The target, an OmpR/PhoB-type domain-containing protein from Eubacteriales: MQDGEEQILKSILSFLSDTFEITLVEPEQSVKVDFPGLTIFPFERKVMVEGEEVSFTLHEFDLLLFLSSHPQQVFTKKQLYEAVWEDLPIHVDAKVECIISSIRKKLREYAAKEYIKTIWGVGYKFDPS

The starting binder, a nanobody: QVQLVESGGGLVQAGGSLRLSCAASGSTSSIYNMGWYRQAPGKQRDFLAVINRGGSTRYADSVKGRFTISRDNAKNTAYLQMNSLKVEDTAVYYCAANDGEYGDPAYWGQGTQVTVSS

This is the structural model for those sequences.
């Protein structure tokens, strides 16, 4: 089984220090990353916003997971592109802006809190507070 | 459906001052942030300053202390007071605005040329 999710999931499992429990129990218990009003399930590629499951595309999920894995860190559009896209860096700013806008629209449908914040002149950060 | 129009650009000697204006029209009640960027020939567009609806500001380090952004919400106009101008400040200056506290710039003006001569 070879997909890009395996490397992301292994990194998150190592970070959470609960990776060995997953090997002993079939996946009835998911690893999750939890914030006020927002829960991300990396293995299932599932996002719950205020208790509702919300569907995200490949790049939307990967970008949200990357940002939420580094709370408060400011990333440039180029840094976000390099972390999430596997192709040549063409139209970097437009692609990142489009995906951020789509993520925000989907989160706003269920939550009043702004999780992703724009720092004009710099880029974006995840701030769940 | 917001239009931004810059004015106040021109030729000025080094050490001088200029005040730029950015008048917003259209659906202006939705505007939250207003700000300024500039672009010199052959360079990327650089952030200068932003002011939110409540008057809070942020500046790029390169202009902090020399440039001041202000805003008249009744006139839907933002201003950039530029003091102690340097030849390096020569650029096209753009106004930008958006509809939310945490969003990207969504509306852009056409730009106004500022040229600083020595």
């Amino acid at each position: 089984m070879q997909d890009g999710e395996e490397q992301i999931l292994k990194s998150i499992l190592s970070f959470l220090s609960d990776t060995f429990e997953i090997t002993l129990v079939e996946p009835e218990q998911s690893v999750k990353v939890d914030f006020p009003g927002l829960t991300i399930f990396p293995f299932e590629r599932k996002v719950m916003v205020e208790g509702e499951e919300v569907s995200f595309t490949l790049h939307e999920f990967d970008l949200l997971l990357f940002l939420s894995s580094h709370p408060q860190q400011v990333f440039t559009k180029k840094q976000l592109y390099e972390a999430v896209w596997e192709d040549l860096p063409i139209h970097v700013d437009a692609k990142v802006e489009c995906i951020i806008s789509s993520i925000r629209k989907k989160l706003r449908e269920y939550a009043a809190k702004e999780y992703i914040k724009t720092i004009w002149g710099v880029g974006y950060k995840f701030d769940p507070s | 459906q917001v239009q931004l129009v810059e004015s106040g650009g021109g030729l000025v000697q080094a050490g001088g001052s200029l005040r730029l204006s950015c008048a917003a029209s259209g659906s202006t009640s939705s505007i939250y942030n207003m700000g300024w960027y500039r672009q010199a020939p052959g360079k990327q567009r650089d952030f200068l300053a932003v002011i939110n609806r409540g008057g809070s500001t942020r500046y790029a380090d390169s202009v902090k202390g020399r440039f001041t952004i202000s805003r008249d919400n009744a006139k839907n106009t933002a201003y950039l007071q530029m003091n102690s101008l340097k030849v390096e400040d020569t650029a096209v200056y753009y106004c930008a605005a958006n509809d939310g506290e945490y969003g990207d710039p969504a509306y852009w003006g056409q730009g106004t040329q500022v040229t600083v001569s020595s």

The site centres on target Trp120, a loop residue flanked by strands carrying Lys117, Thr118 and Tyr124, with Arg104 on a nearby helix. The binder surrounds Trp120 with Asn33, Tyr37, Phe47, Val50, Ala96, Asn98 and Pro105. Numbering is sequential along each chain and follows no antibody scheme.

Every structure and binding verdict here comes from prediction, not measurement. Each trial alters the parent, meaning the best design so far, and is compared with it.

Q: What happens when the binder swaps glycine 35 to proline in CDR1 and tyrosine 102 to threonine in CDR3?

A: Predicted binding is greatly reduced, and no reliable pose emerges. In the parent, Gly35 grazes target Trp120, while Tyr102 rests against target Lys117 and hydrogen-bonds through its backbone to target Arg104 and Thr118. Proline may distort the backbone and threonine may lose packing, but the trial cannot separate the two.

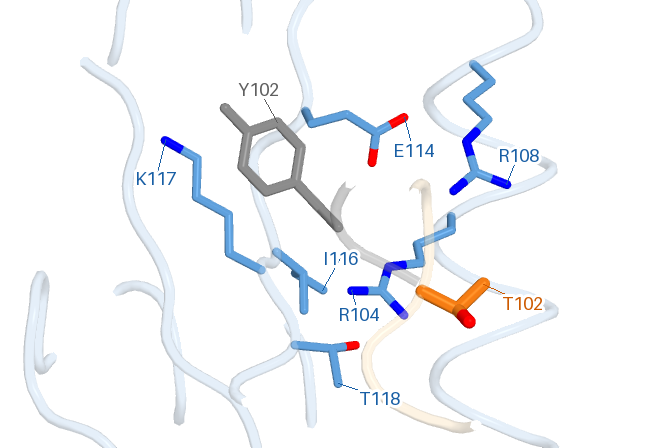
Tyrosine 102 to threonine on the parent's pose, with the old side chain gray, the new one orange and target residues, including Lys117 and Thr118, blue. These views use one predicted model apiece and draw its polar contacts as dashes; the discussion ignores those that don't recur across predictions.

Q: What about glycine 100 to leucine with glycine 103 to isoleucine, both in CDR3?

A: The pair is predicted to boost binding, and both swaps carry forward. Position 100 makes no lasting target contact before or after, and Ile103 keeps glycine's backbone hydrogen bond to target Trp120. The contacts leave the gain unexplained, though replacing flexible glycines may steady the loop.

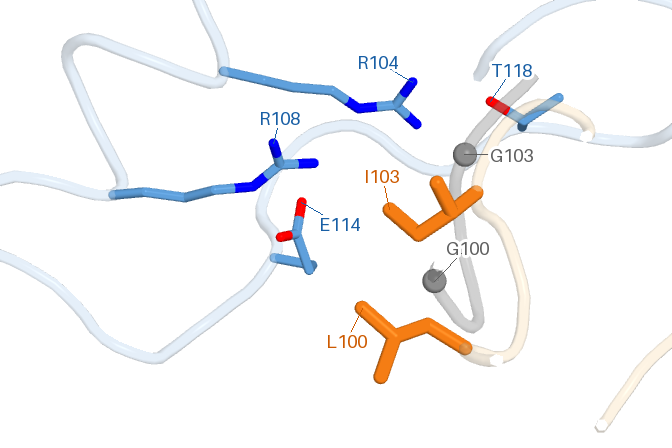
Glycine 100 to leucine and glycine 103 to isoleucine, with target Arg104, Arg108, Glu114 and Thr118.

Q: How does glycine 35 to proline fare alongside valine 50 to serine in CDR2?

A: This is a far poorer predicted binder, with no dependable placement on the target. Val50 lies against target Trp120, which Gly35 only brushes. Small, polar serine would offer the ring less hydrophobic surface, although proline could be responsible by itself.

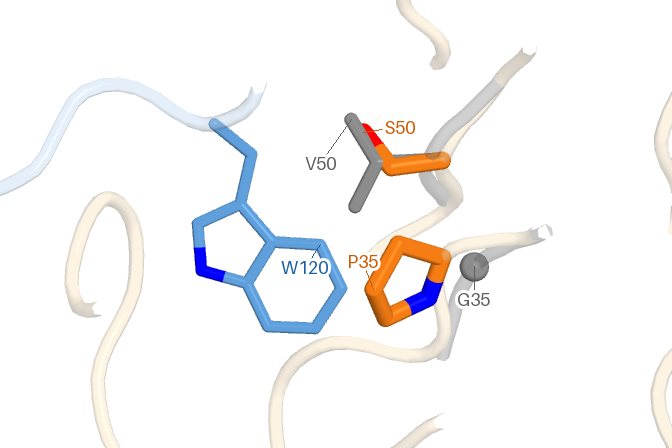
Valine 50 to serine and glycine 35 to proline on the parent's pose, with target Trp120.

Q: And glycine 35 to leucine, alone?

A: The swap is expected to reduce affinity sharply. Glycine's faint contact with target Trp120 gives way to an uncertain pose. Since nothing else changes, a reasonable inference is that glycine leaves room for the ring and leucine intrudes on it.

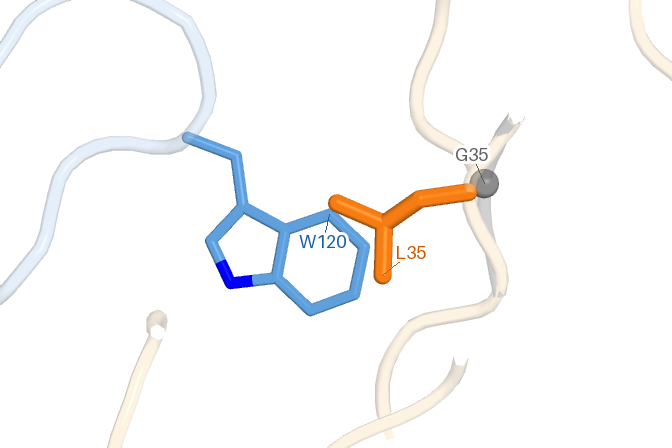
Glycine 35 to leucine on the parent's pose, with target Trp120.

Q: What follows from threonine 28 to valine in CDR1 and tyrosine 102 to phenylalanine in CDR3?

A: Predicted binding is improved, and this becomes the parent. Neither residue at 28 engages the target consistently. Phe102 keeps tyrosine's packing against target Lys117 and its backbone hydrogen bonds to target Arg104 and Thr118. The hydroxyl therefore seems dispensable, but the unchanged contacts do not reveal which swap helps.

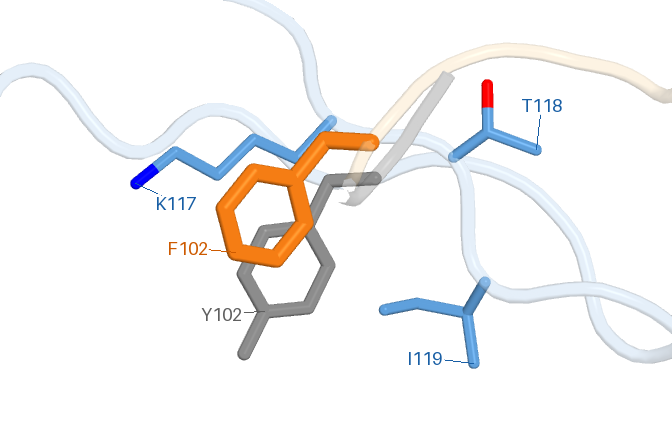
Tyrosine 102 to phenylalanine, with target Lys117, Thr118 and Ile119.

Q: Suppose CDR3 swaps alanine 97 to isoleucine and aspartate 104 to isoleucine?

A: Together they are predicted to diminish binding severely, leaving the pose unresolved. Binder Ala97 scarcely reaches target Trp120. Binder Asp104, despite sitting near the like-charged target Glu97, forms a salt bridge with target Arg104 and hydrogen bonds with target Thr118 and Tyr124. An isoleucine side chain can make none of these bonds, and added bulk at 97 may also matter.

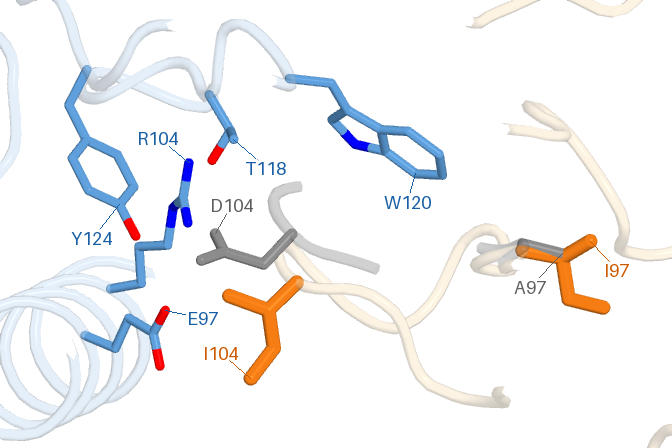
Aspartate 104 and alanine 97 to isoleucine on the parent's pose, with target Arg104, Thr118, Trp120 and Tyr124.

Q: What of asparagine 33 to glutamate in CDR1, with phenylalanine 102 to asparagine?

A: Expected affinity falls steeply, and the binder cannot be placed with confidence. In the parent, Asn33 meets target Trp120 and Phe102 meets target Lys117. The cost could come from a new charge beside the tryptophan, from losing a ring that suits lysine's hydrocarbon stem, or from both.

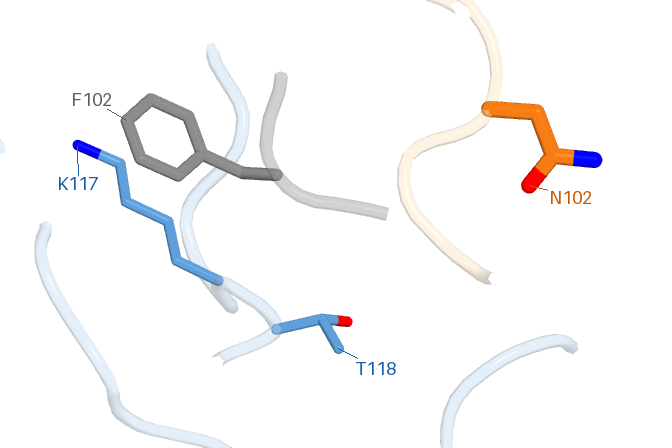
Phenylalanine 102 to asparagine on the parent's pose, with target Lys117 and Thr118.

Q: How about glycine 35 to tryptophan, with asparagine 98 to leucine in CDR3?

A: The result is a much poorer predicted binder without a trustworthy pose. Both original residues border target Trp120, Asn98 closely and Gly35 lightly. Crowding at 35 would fit the proline and leucine trials, though the swap at 98 may contribute.

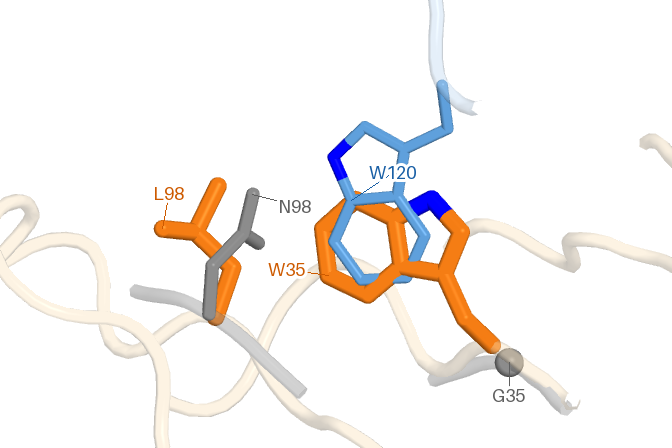
Glycine 35 to tryptophan and asparagine 98 to leucine on the parent's pose, with target Trp120.

Q: What does arginine 58 to lysine do in CDR2?

A: It is predicted to diminish binding greatly. Arg58 hydrogen-bonds to the backbone of target Trp120, whereas Lys58 only skims target Ile119, Trp120 and Val122. Both are positive, so arginine's reach and hydrogen-bonding geometry probably matter beyond its charge.

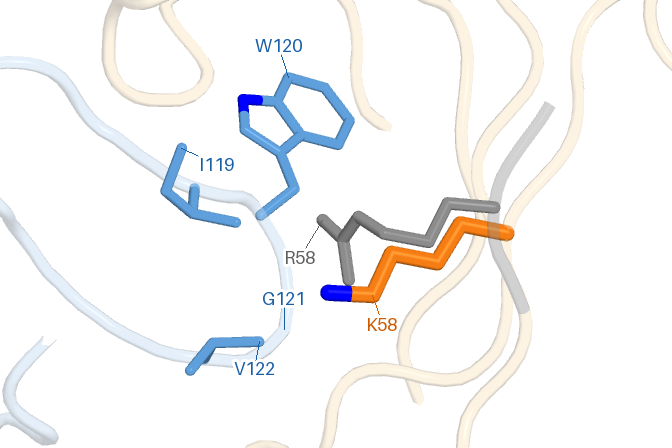
Arginine 58 to lysine, with target Ile119, Trp120, Gly121 and Val122.

Q: And aspartate 104 to asparagine, in CDR3?

A: Predicted binding is sharply reduced, and the pose becomes doubtful. Asparagine is close to aspartate in size but neutral, so it cannot keep the salt bridge to target Arg104 and may accept hydrogen bonds from target Thr118 and Tyr124 less well. This points to a need for the carboxylate, which isoleucine also lacks.

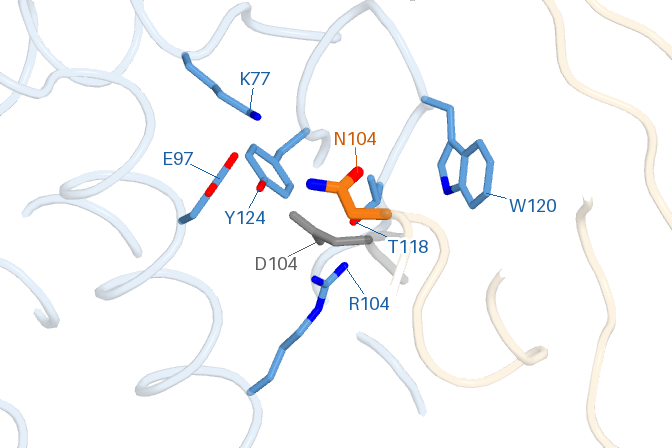
Aspartate 104 to asparagine on the parent's pose, with target Glu97, Arg104, Thr118 and Tyr124.

Q: What comes of asparagine 52 to threonine, in CDR2?

A: This swap is expected to enhance affinity, and it joins the parent. Neither residue holds a steady contact with the target, but binder Ile103 now packs against target Arg104. The benefit may be indirect, perhaps a small shift in how the binder sits.

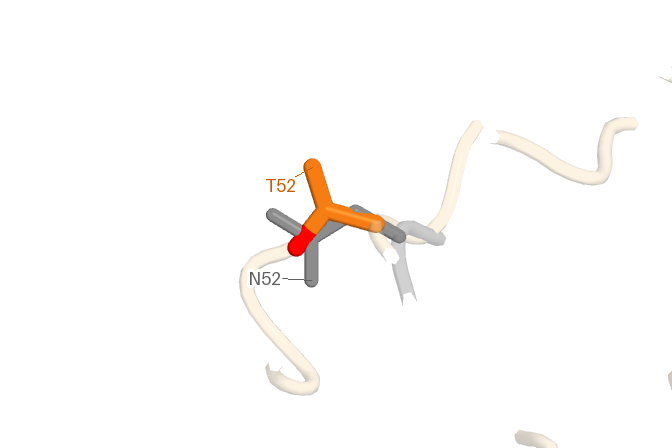
Asparagine 52 to threonine, with no target residue close enough to draw.

Q: How does asparagine 33 to aspartate fare in CDR1?

A: It makes a far poorer predicted binder. Asp33 still lies against target Trp120, but binder Phe102 loses a backbone hydrogen bond to target Thr118, and binder Asp104 is no longer close to target Glu97. A negative charge beside the ring may unsettle the interface, which would also fit the glutamate trial.

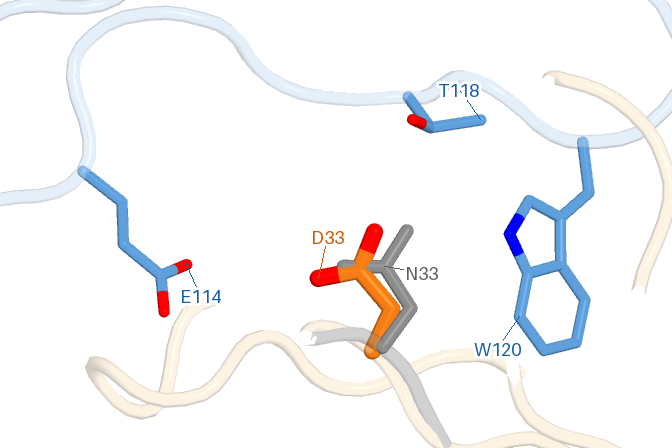
Asparagine 33 to aspartate, the parent laid onto the new pose, with target Glu114, Thr118 and Trp120.

Q: What if CDR3 swaps asparagine 98 to arginine and proline 105 to alanine?

A: Predicted binding drops a long way, and no convincing complex is modelled. Both original residues press against target Trp120. Arginine may be too bulky there, as leucine may be, while alanine gives up proline's ring and rigidity. Neither swap is tested alone.

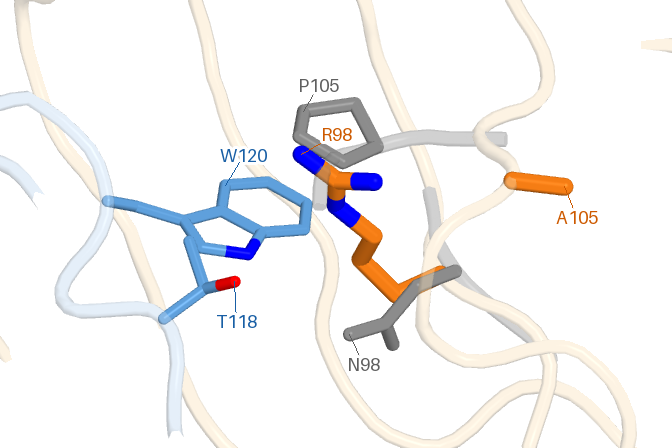
Asparagine 98 to arginine and proline 105 to alanine on the parent's pose, with target Thr118 and Trp120.

Q: What about arginine 58 to glutamate in CDR2, with isoleucine 103 to tyrosine in CDR3?

A: The pair is expected to reduce affinity greatly, and its placement is uncertain. Arg58 touches target Ile119 and bonds to the Trp120 backbone, while Ile103 leans on target Arg104. Glutamate cannot donate arginine's hydrogen bond, a plausible cause that leaves tyrosine's own effect unknown.

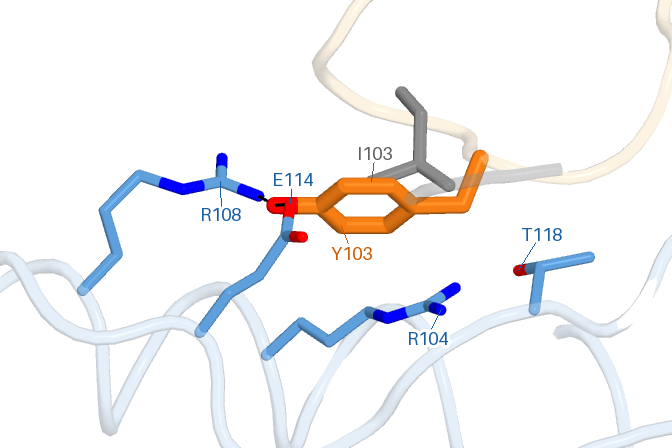
Isoleucine 103 to tyrosine, with target Arg104, Arg108, Glu114 and Thr118.

Q: And arginine 58 to valine, by itself?

A: Predicted binding is heavily reduced, with no secure pose. Valine's side chain cannot hydrogen-bond to the backbone of target Trp120 and is probably too short to reach target Ile119. Taken with lysine and glutamate, it suggests a specific preference for arginine.

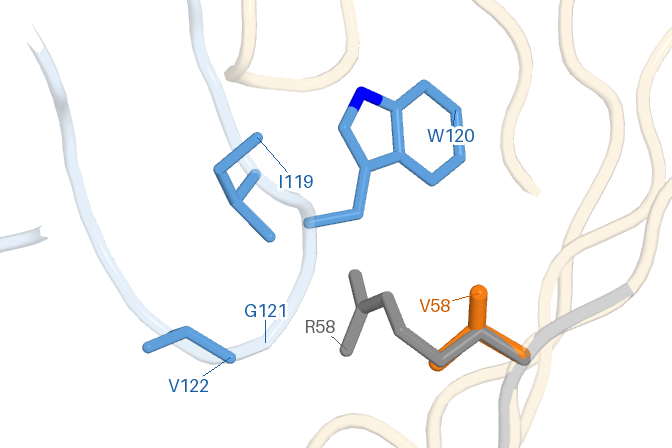
Arginine 58 to valine on the parent's pose, with target Ile119, Trp120, Gly121 and Val122.

Q: What happens with alanine 96 to serine and proline 105 to arginine, both in CDR3?

A: They are predicted to diminish binding severely, and the arrangement of the complex is unclear. Ala96 and Pro105 both give target Trp120 a compact, nonpolar surface. Added polarity or bulk may spoil that fit, though each swap's share is unknown.

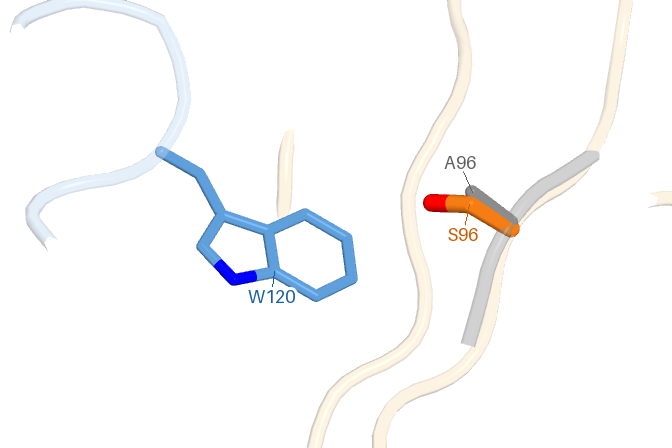
Alanine 96 to serine on the parent's pose, with target Trp120.

The best design overall carries threonine 28 to valine, asparagine 52 to threonine, glycine 100 to leucine, tyrosine 102 to phenylalanine and glycine 103 to isoleucine. It is a far better predicted binder than the start, with a confidently modelled interface.

Its sequence: QVQLVESGGGLVQAGGSLRLSCAASGSVSSIYNMGWYRQAPGKQRDFLAVITRGGSTRYADSVKGRFTISRDNAKNTAYLQMNSLKVEDTAVYYCAANDLEFIDPAYWGQGTQVTVSS

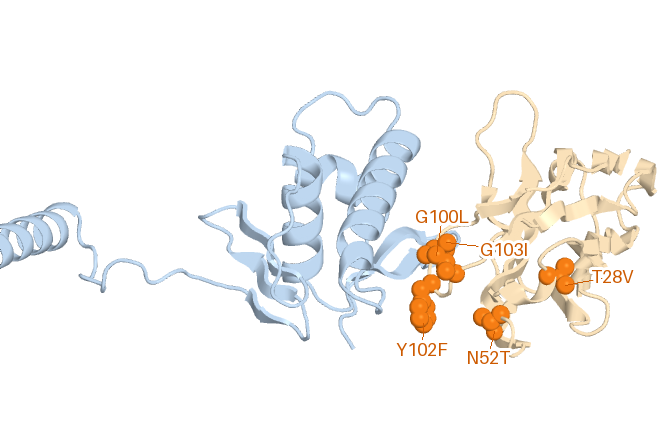
The whole final complex, target pale blue and binder pale orange, with side chains that differ from the start as orange spheres.

For this target, the predictions favor an uncharged pocket around its Trp120. The binder builds it from aromatic Tyr37 and Phe47 in the framework, compact Val50, Ala96 and Pro105, and neutral Asn33 and Asn98, with Gly35 apparently leaving room.

Around that pocket, they favor arginine at binder position 58 to bond with the target backbone, and aspartate at binder position 104 to engage target Arg104, Thr118 and Tyr124. Binder Phe102 and Ile103 add backbone hydrogen bonds and hydrophobic packing against target Lys117 and Arg104, though each arrives with a second swap and cannot take sole credit.

The predictions argue against bulk or proline at binder position 35, negative charge at 33, removing the charge at 104, and replacing Arg58, even with lysine.